The target is a HicB family antitoxin from Actinomycetes, possibly a single domain of it. HicB proteins counter the toxin in type II toxin-antitoxin systems.

Target sequence: MAKHRLSVVTYREDDGRYVAQCLEADISSFGGTRAEAEEMITEALELYLEDEPVPAPVSDAAVGTVEVEVADG

Starting antibody Fv, numbered sequentially along each chain: VH: QVQLQQSGDDLVKPGASVKLSCKASGYTFTDSLMDWIKQRPGQGLEWIGRINPEDGGTYYNEIFKGKATLTVDISSSTAYIQLSSLSSEDSAVYFCARLDFKTGGLDYWGQGTSVTVSS VL: DIQMTQSPASLSASVGETVTITCRTSGDIRNLLAWYQQKQGKSPQLLVYNARILADGVPSRFSGSGSVTQYTLKISSLQPEDFGNYYCQHLFSSSGTFGGGTKVEIK

Backbone model:
């Protein structure tokens, strides 16, 4: 078994769940704490990748905000 | 053992309201979310909404806004659904089910409460 | 909200066969999908969560797969106790929408 590093962002849903979201694959999981969400996505990713190629990891990932203006239709 | 015990079946008249209960035991009530699900006879499962017992926050399927009201009583570890302005389309079995963070799904369900709206 | 389309609506199979049930979603639900079994007159029971993880006590003949907008429940070596209704549910974005269900009949 080889180790692979994948990028995960965590955030809180309106219903109180902590969500972990992977950048390299369309996989998310949730938990009652950030650590629990990371634990759950780890298991989910391991099962997903049994049948899928391991994606190339991204490097230097960052989270930020942008302001957008939306025109009235 | 985790258990969700729902209130007994009801026969109600059109236009009335009914309040159903779901008493939780075997876990810390405020550490999980609670969903409510409707099932009409011979039909599939229809998600009504979710309540967070910790802060009372609610999240509804749009079609149930104005029909269903979810509440909790933390001191009795009980979740409630109130159904208003009942019609024959509201005749169904209503389930409560726990959304557990570690299992990522509705891992324990109540036995269901049958509501029959008389014509 | 994300719509769930489950197929087939019903199927019949013999004991020992392998069957599959498919759930398609109108948007990416990022693996936040559960499968349930409901036997006649009973409450649903969780089978699979996070698309692939078996709930405690669920036989290994059940398996989940898929990603993005298409997910599959597979029952290998169908047993008499497997007949009943099966439902998918997404748990994306504070929602909990169910698919329309699949009735599995054993011949």
């Amino acid at each position: 078994m080889a180790k692979h590093r994948l990028s995960v962002v965590t955030y809180r849903e309106d219903d109180g769940r902590y969500v972990a979201q992977c950048l390299e694959a369309d996989i998310s999981s949730f938990g009652g704490t950030r650590a629990e969400a990371e634990e759950m996505i780890t298991e989910a990713l391991e099962l997903y990748l049994e049948d899928e190629p391991v994606p190339a990891p991204v490097s230097d990932a960052a989270v930020g905000t942008v302001e957008v203006e939306v025109a009235d239709g | 053992q985790v258990q969700l015990q729902q209130s007994g079946d009801d026969l109600v008249k059109p236009g009335a309201s009914v309040k159903l209960s779901c008493k939780a035991s075997g876990y810390t009530f405020t550490d999980s979310l609670m969903d409510w699900i409707k099932q009409r006879p011979g039909q599939g499962l229809e998600w009504i909404g979710r309540i967070n017992p910790e802060d009372g926050g609610t999240y509804y399927n749009e079609i149930f806004k104005g029909k269903a009201t979810l509440t909790v009583d933390i001191s009795s570890s009980t979740a409630y659904i109130q159904l208003s302005s009942l019609s024959s389309e509201d005749s169904a079995v209503y389930f409560c089910a726990r959304l557990d963070f570690k299992t990522g799904g509705l891992d324990y369900w109540g036995q269901g409460t049958s509501v029959t709206v008389s014509s | 909200d994300i719509q769930m389309t489950q197929s087939p609506a019903s199927l019949s199979a013999s004991v020992g066969e392998t069957v599959t049930i498919t759930c398609r979603t109108s948007g990416d639900i990022r693996n936040l999908l559960a499968w349930y079994q409901q036997k006649q007159g009973k409450s649903p029971q969780l089978l699979v969560y996070n698309a692939r993880i078996l709930a405690d006590g669920v036989p290994s003949r059940f398996s989940g797969s898929g990603s993005v907008t298409q997910y599959t429940l597979k029952i290998s070596s169908l047993q008499p106790e497997d007949f009943g209704n099966y439902y998918c549910q997404h748990l994306f974005s504070s929602s909990g929408t169910f698919g329309g269900g699949t009735k599995v009949e054993i011949k």

The site spans strands bearing Arg17 and Ser28 to Gly31, acidic loops bearing Asp14, Asp15 and Asp26, and a helical face from Glu36 to Tyr48. All structures and binding effects are computed, not measured. Each step modifies the best design so far and is compared with it; changes are discarded unless described as carried forward.

## Step 1: heavy 33

Does heavy Leu33Pro hurt binding?

Result: No, predicted binding is essentially unchanged. In CDR-H1, leucine rests against target Asp15 and Arg17, while proline only grazes Asp15. Backbone hydrogen bonds gained elsewhere may offset the loss.

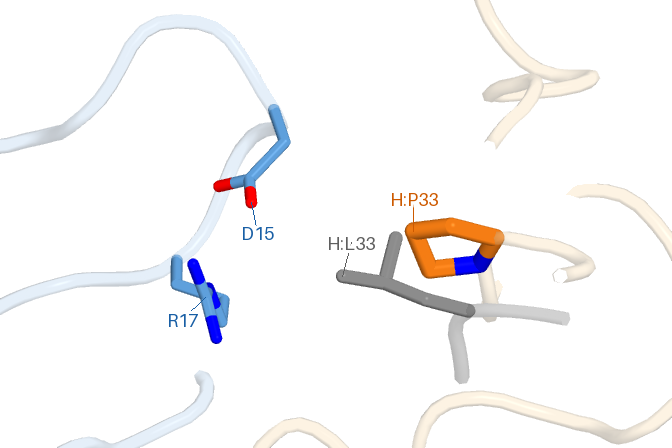
Heavy Leu33Pro near target Asp15 and Arg17, with the old side chain gray, the new one orange and target residues blue. In every panel, a dashed line is a polar contact in that particular model; the description keeps to bonds found in a majority of the models.

## Step 2: light 32

Would you expect light Leu32Tyr to loosen the binder's hold?

Result: Yes, the predicted hold loosens greatly. This CDR-L1 leucine lies against target Ser28, Ser29 and Phe30. With tyrosine, the binder cannot be placed reliably, perhaps because the larger ring crowds that strand.

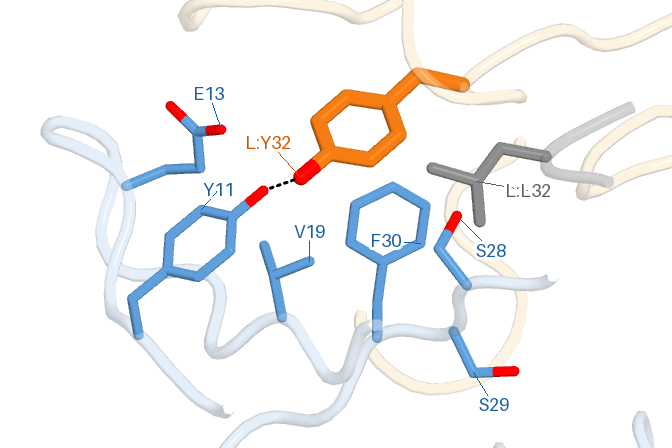
Light Leu32Tyr with target Ser28, Ser29 and Phe30.

## Step 3: light 31 and 53

Does light Asn31Gln + Ile53Asn raise, lower or preserve binding?

Result: It preserves predicted binding. Glutamine keeps CDR-L1's contact with target Ile27. In CDR-L2, asparagine still meets target Leu47 but loses Glu43. Both positions appear to tolerate these polar replacements.

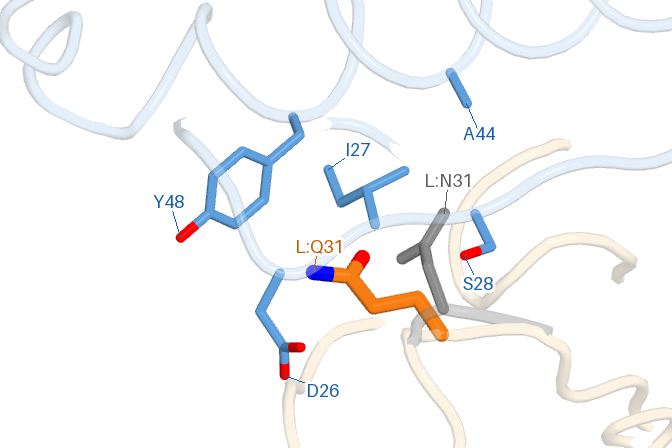
Light Asn31Gln near target Asp26, Ile27 and Ser28.

## Step 4: light 28 and 30

Is light Asp28Ile + Arg30Ser worth making?

Result: Probably not; binding is predicted to fall. Isoleucine removes a like-charge pairing with target Asp26. However, serine gives up arginine's salt bridge to Asp26 and hydrogen bonds to the target backbone at Cys22 and Ala25, though it hydrogen-bonds to Gln21 and Asp26. Losing arginine's reach and charge may outweigh the relief, but neither change is isolated.

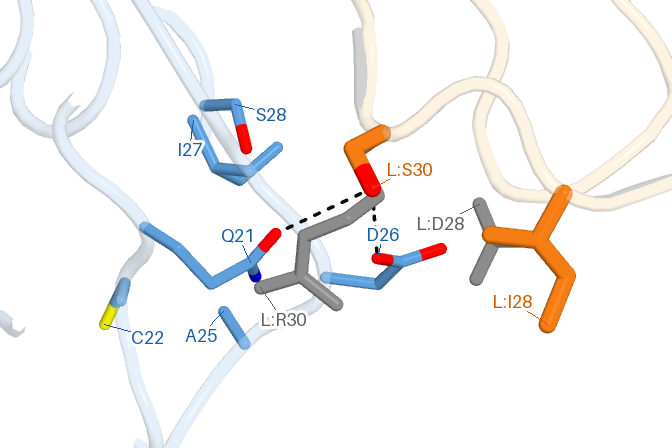
Light Asp28Ile + Arg30Ser with target Gln21, Cys22, Ala25 and Asp26.

## Step 5: light 94

Does light Ser94Lys undermine what the best design so far does well?

Result: No, it builds on it, improving predicted binding. Like serine, this CDR-L3 lysine touches target Asp15, but it also forms a salt bridge with Asp14. A long, positive side chain seems to suit this acidic loop, even though heavy Arg50 loses its bridge to Asp15. The change is carried forward.

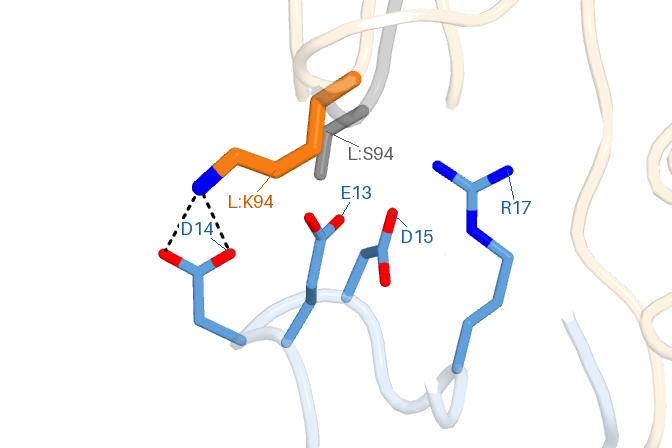
Light Ser94Lys beside target Asp14 and Asp15.

## Step 6: heavy 101 and light 30

Would the binder bind better or worse after heavy Phe101Ser + light Arg30Met?

Result: Worse, by prediction. In CDR-H3, serine keeps the backbone hydrogen bond to target Gly31 but loses the ring's contacts with Gly16, Arg17, Gly31 and Gly32. Uncharged methionine touches target Asp26 without arginine's salt bridge or side-chain hydrogen bonds. Either loss could be responsible.

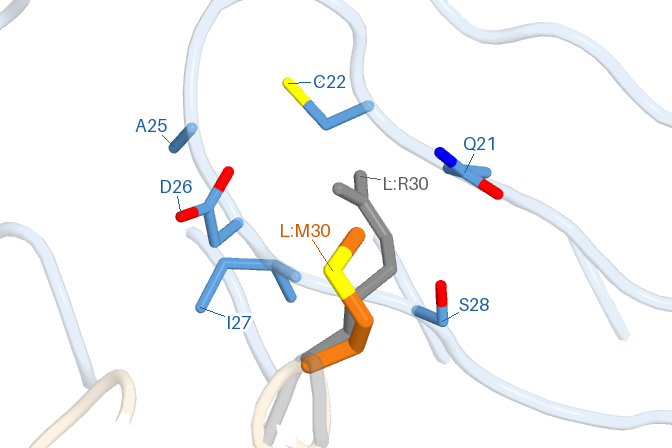
Light Arg30Met with target Gln21, Asp26 and Ser28.

## Step 7: heavy 104

Does heavy Gly104Phe hurt binding?

Result: Yes, predicted binding suffers badly. This CDR-H3 glycine just brushes target Phe30, and the variant has no dependable modelled position. A ring may not fit, or the loop may need glycine's flexibility.

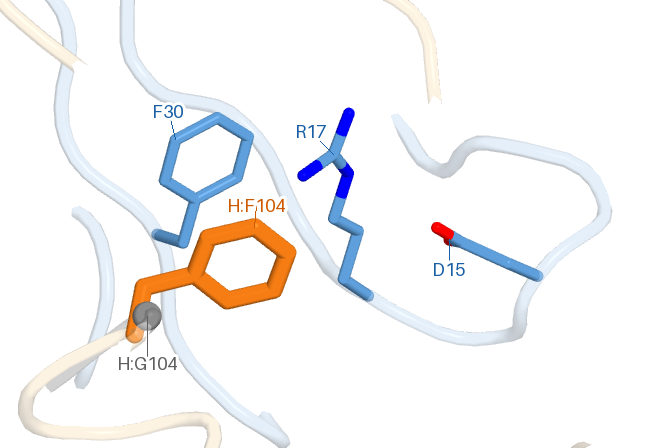
Heavy Gly104Phe with target Asp15, Arg17 and Phe30.

## Step 8: heavy 52 and light 91

Would you expect heavy Asn52Lys + light Leu91Val to loosen the hold?

Result: Yes, the predicted hold loosens. In CDR-H2, lysine trades asparagine's hydrogen bond to the target Asp15 backbone for one to Asp14, gaining no salt bridge. Valine, like leucine, makes only glancing contact. Light Arg30 also loses its bonds to target Cys22 and Ala25, so the cause is unclear.

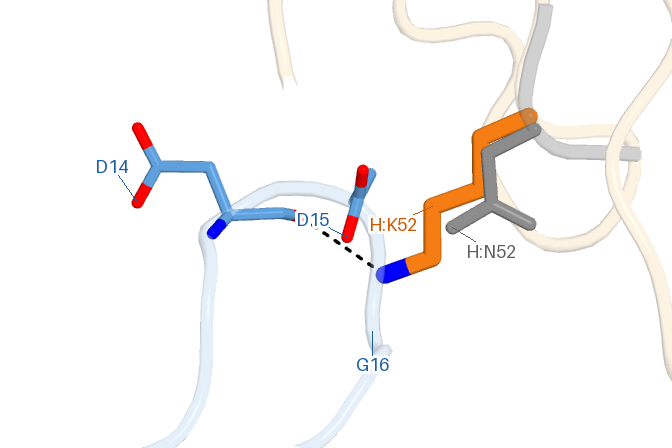
Heavy Asn52Lys near target Asp14, Asp15 and Gly16.

## Step 9: light 92

Does light Phe92His raise, lower or preserve binding?

Result: It lowers predicted binding. This CDR-L3 phenylalanine has no consistent target contact here, and histidine only skims target Arg17. Direct contacts do not explain the drop; the nonpolar ring may support the loop's shape.

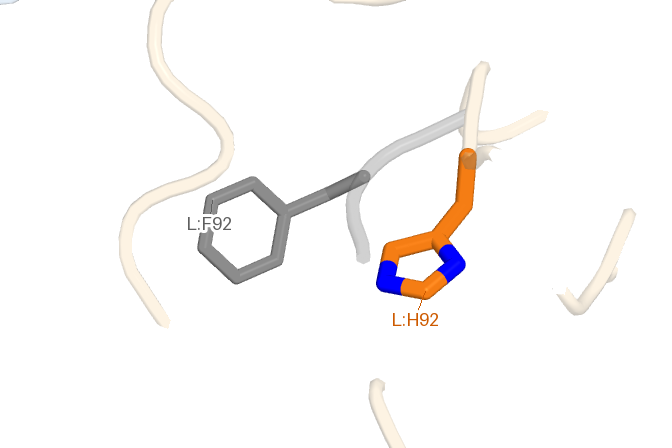
Light Phe92His, with no target residue close enough to be drawn.

## Step 10: heavy 33 and light 49

Is heavy Leu33Ser + light Tyr49Trp worth trying?

Result: Probably not; a steep fall in binding is predicted. Leucine had touched target Asp15 and Arg17, and the framework tyrosine had met Met40. The variant's placement is unreliable. Since heavy 33 tolerated proline, tryptophan's bulk is a plausible but untested cause.

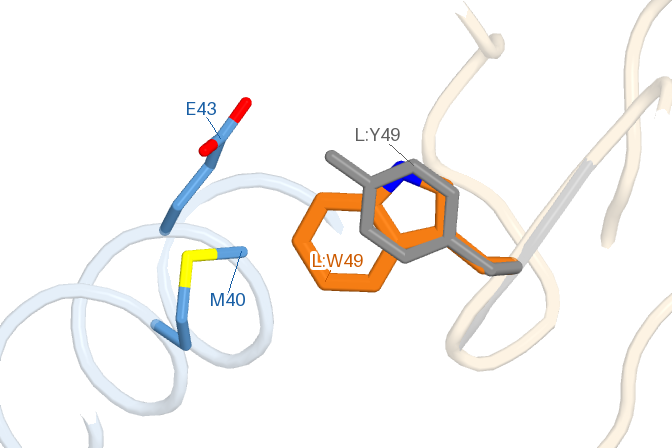
Light Tyr49Trp, laid onto the earlier design's pose, with target Met40 and Glu43.

## Step 11: heavy 101

Does heavy Phe101Tyr undermine the best design so far?

Result: Yes, predicted binding weakens. Tyrosine keeps the ring's contacts with target Gly16, Arg17, Gly31 and Gly32 but loses the backbone hydrogen bond to Gly31. Accommodating the hydroxyl may shift the loop.

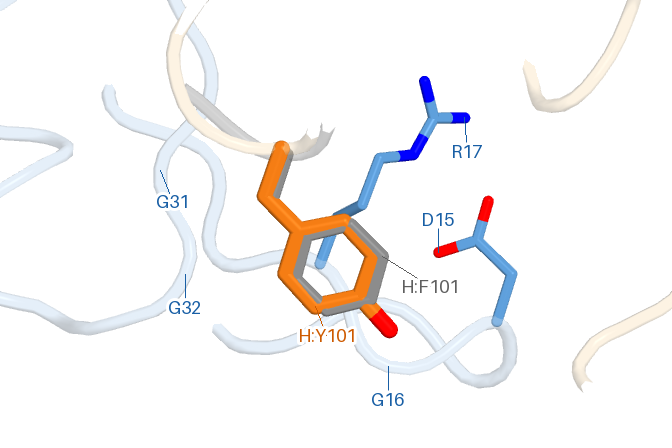
Heavy Phe101Tyr with target Gly16, Arg17, Gly31 and Gly32.

## Step 12: heavy 99 and 101

Would binding be better or worse after heavy Leu99Asp + Phe101Leu?

Result: Better, by prediction. Leu99 hardly reaches target Arg17, whereas aspartate forms a salt bridge with it. Leu101 covers less of the target than phenylalanine but retains the Arg17 contact and Gly31 backbone bond. Heavy Lys102 also gains a bridge to target Glu36. Charge pairing plausibly helps, though neither change is tested alone. Both are carried forward.

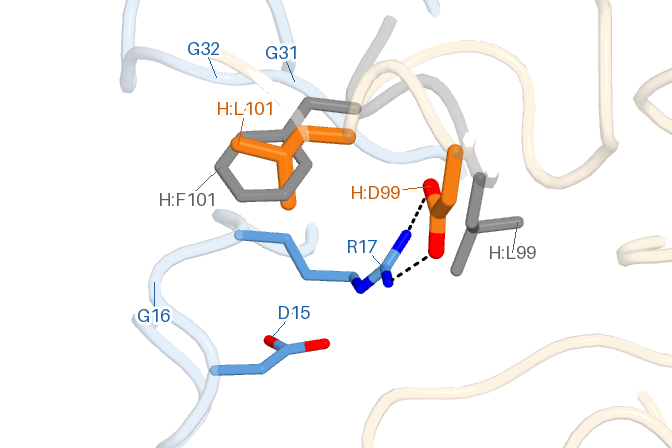
Heavy Leu99Asp + Phe101Leu with target Arg17 and Gly31.

## Step 13: heavy 104 and light 30

Does heavy Gly104Phe + light Arg30Lys hurt binding?

Result: Yes, predicted binding drops sharply, and no trustworthy complex emerges. Lysine keeps the charge that pairs with target Asp26 but has less hydrogen-bonding capacity. Gly104Phe was already damaging alone, so lysine's own effect is unknown.

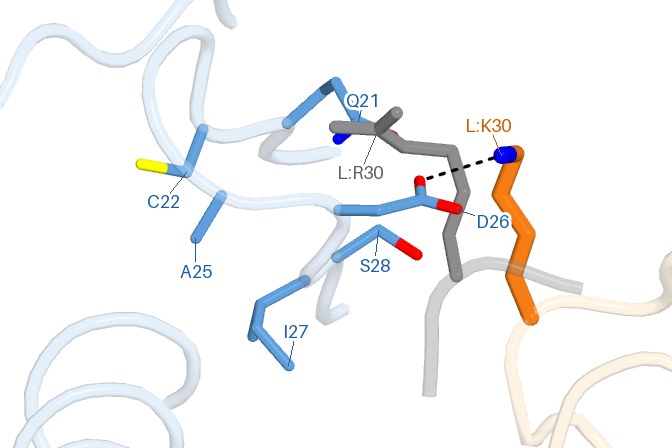
Light Arg30Lys with target Cys22, Asp26, Ile27 and Ser28.

## Step 14: heavy 104 and light 92

Would you expect heavy Gly104Phe + light Phe92His to loosen the hold?

Result: Yes, the predicted hold is far looser, with the binder's position uncertain. Light Phe92 now contacts target Glu13, Val19 and Phe30, so both changes disturb residues near Phe30. Each was also unfavorable alone.

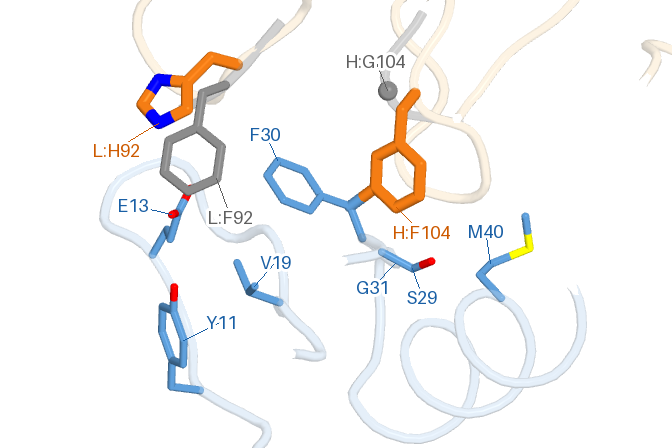
Heavy Gly104Phe + light Phe92His with target Glu13, Val19 and Phe30.

## Step 15: heavy 104

With the altered CDR-H3, does heavy Gly104Phe alone raise, lower or preserve binding?

Result: It lowers predicted binding drastically. Glycine still only skirts target Phe30, and phenylalanine again leaves the complex unresolved. This change alone could account for the previous two outcomes.

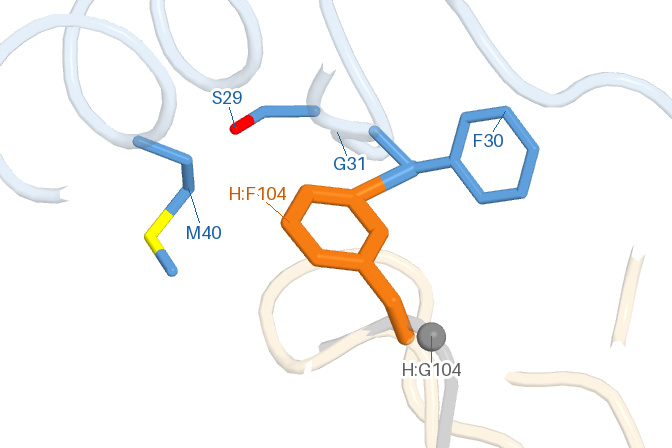
Heavy Gly104Phe with target Ser29, Phe30, Gly31 and Met40.

## Step 16: heavy 101 and light 28

Is heavy Leu101Gly + light Asp28Glu worth making?

Result: Probably not; binding is predicted to fall steeply, and the binder has no credible placement. Glycine removes the side chain resting on target Arg17 and may make CDR-H3 too flexible. Glutamate retains a negative charge where aspartate sat near target Asp26. Their effects cannot be separated.

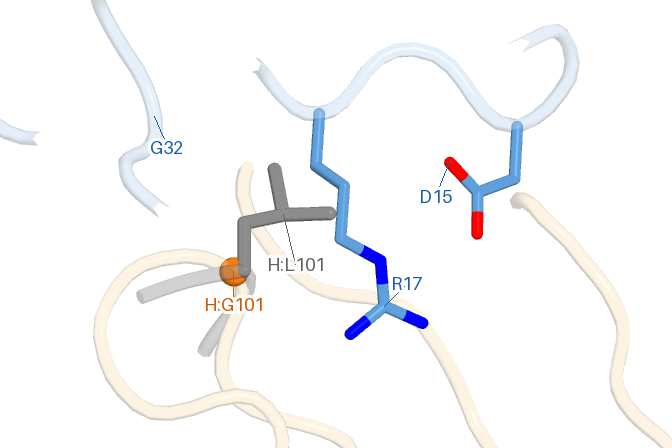
Heavy Leu101Gly with target Asp15, Arg17 and Gly32.

## Step 17: heavy 99

Does heavy Asp99Glu undermine the best design so far?

Result: Yes, predicted binding declines. The salt bridge to target Arg17 survives, but heavy Leu101 loses its Gly31 backbone bond and heavy Lys102 its Glu36 bridge. The longer side chain may displace CDR-H3.

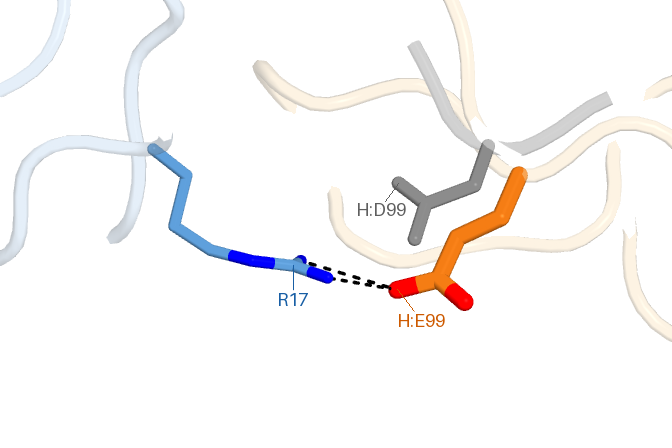
Heavy Asp99Glu with target Arg17.

## What this target wants

The best design overall carries light Ser94Lys and heavy Leu99Asp + Phe101Leu. Its predicted binding is far better than the starting design's, with moderate confidence in the modelled interface.

Final design: VH: QVQLQQSGDDLVKPGASVKLSCKASGYTFTDSLMDWIKQRPGQGLEWIGRINPEDGGTYYNEIFKGKATLTVDISSSTAYIQLSSLSSEDSAVYFCARDDLKTGGLDYWGQGTSVTVSS VL: DIQMTQSPASLSASVGETVTITCRTSGDIRNLLAWYQQKQGKSPQLLVYNARILADGVPSRFSGSGSVTQYTLKISSLQPEDFGNYYCQHLFSKSGTFGGGTKVEIK

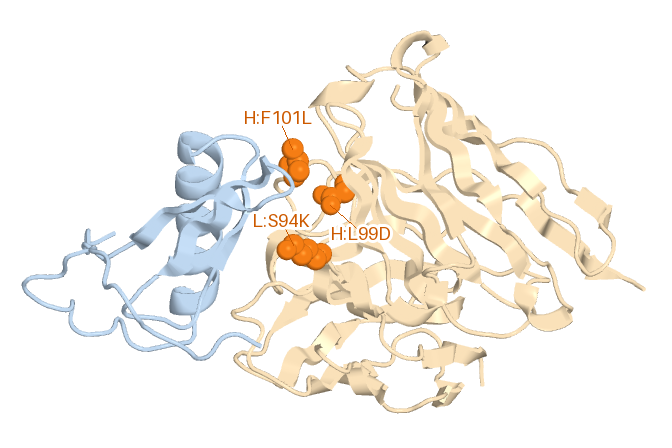
The whole final complex, with the target pale blue, the binder pale orange and side chains that differ from the start as orange spheres.

The predictions favor well-placed opposite charges: lysine at light 94 for target Asp14, and aspartate rather than glutamate at heavy 99 for Arg17. Heavy Lys102 pairs with target Glu36, while light Arg30 bridges Asp26 and hydrogen-bonds to the nearby backbone, though neither is tested alone.

They also favor nonpolar side chains along the target's strands: leucine at light 32 and phenylalanine at light 92 against Phe30, and leucine at heavy 101 against Arg17, with its backbone bonded to Gly31. Heavy 33 and light 31 and 53 appear more forgiving.

Above all, the predictions argue for keeping glycine at heavy 104 and avoiding tyrosine at light 32. Tyrosine at heavy 101 and histidine at light 92 are also disfavored, as, less certainly, are tiny side chains at heavy 101, tryptophan at light 49 and uncharged replacements for light Arg30.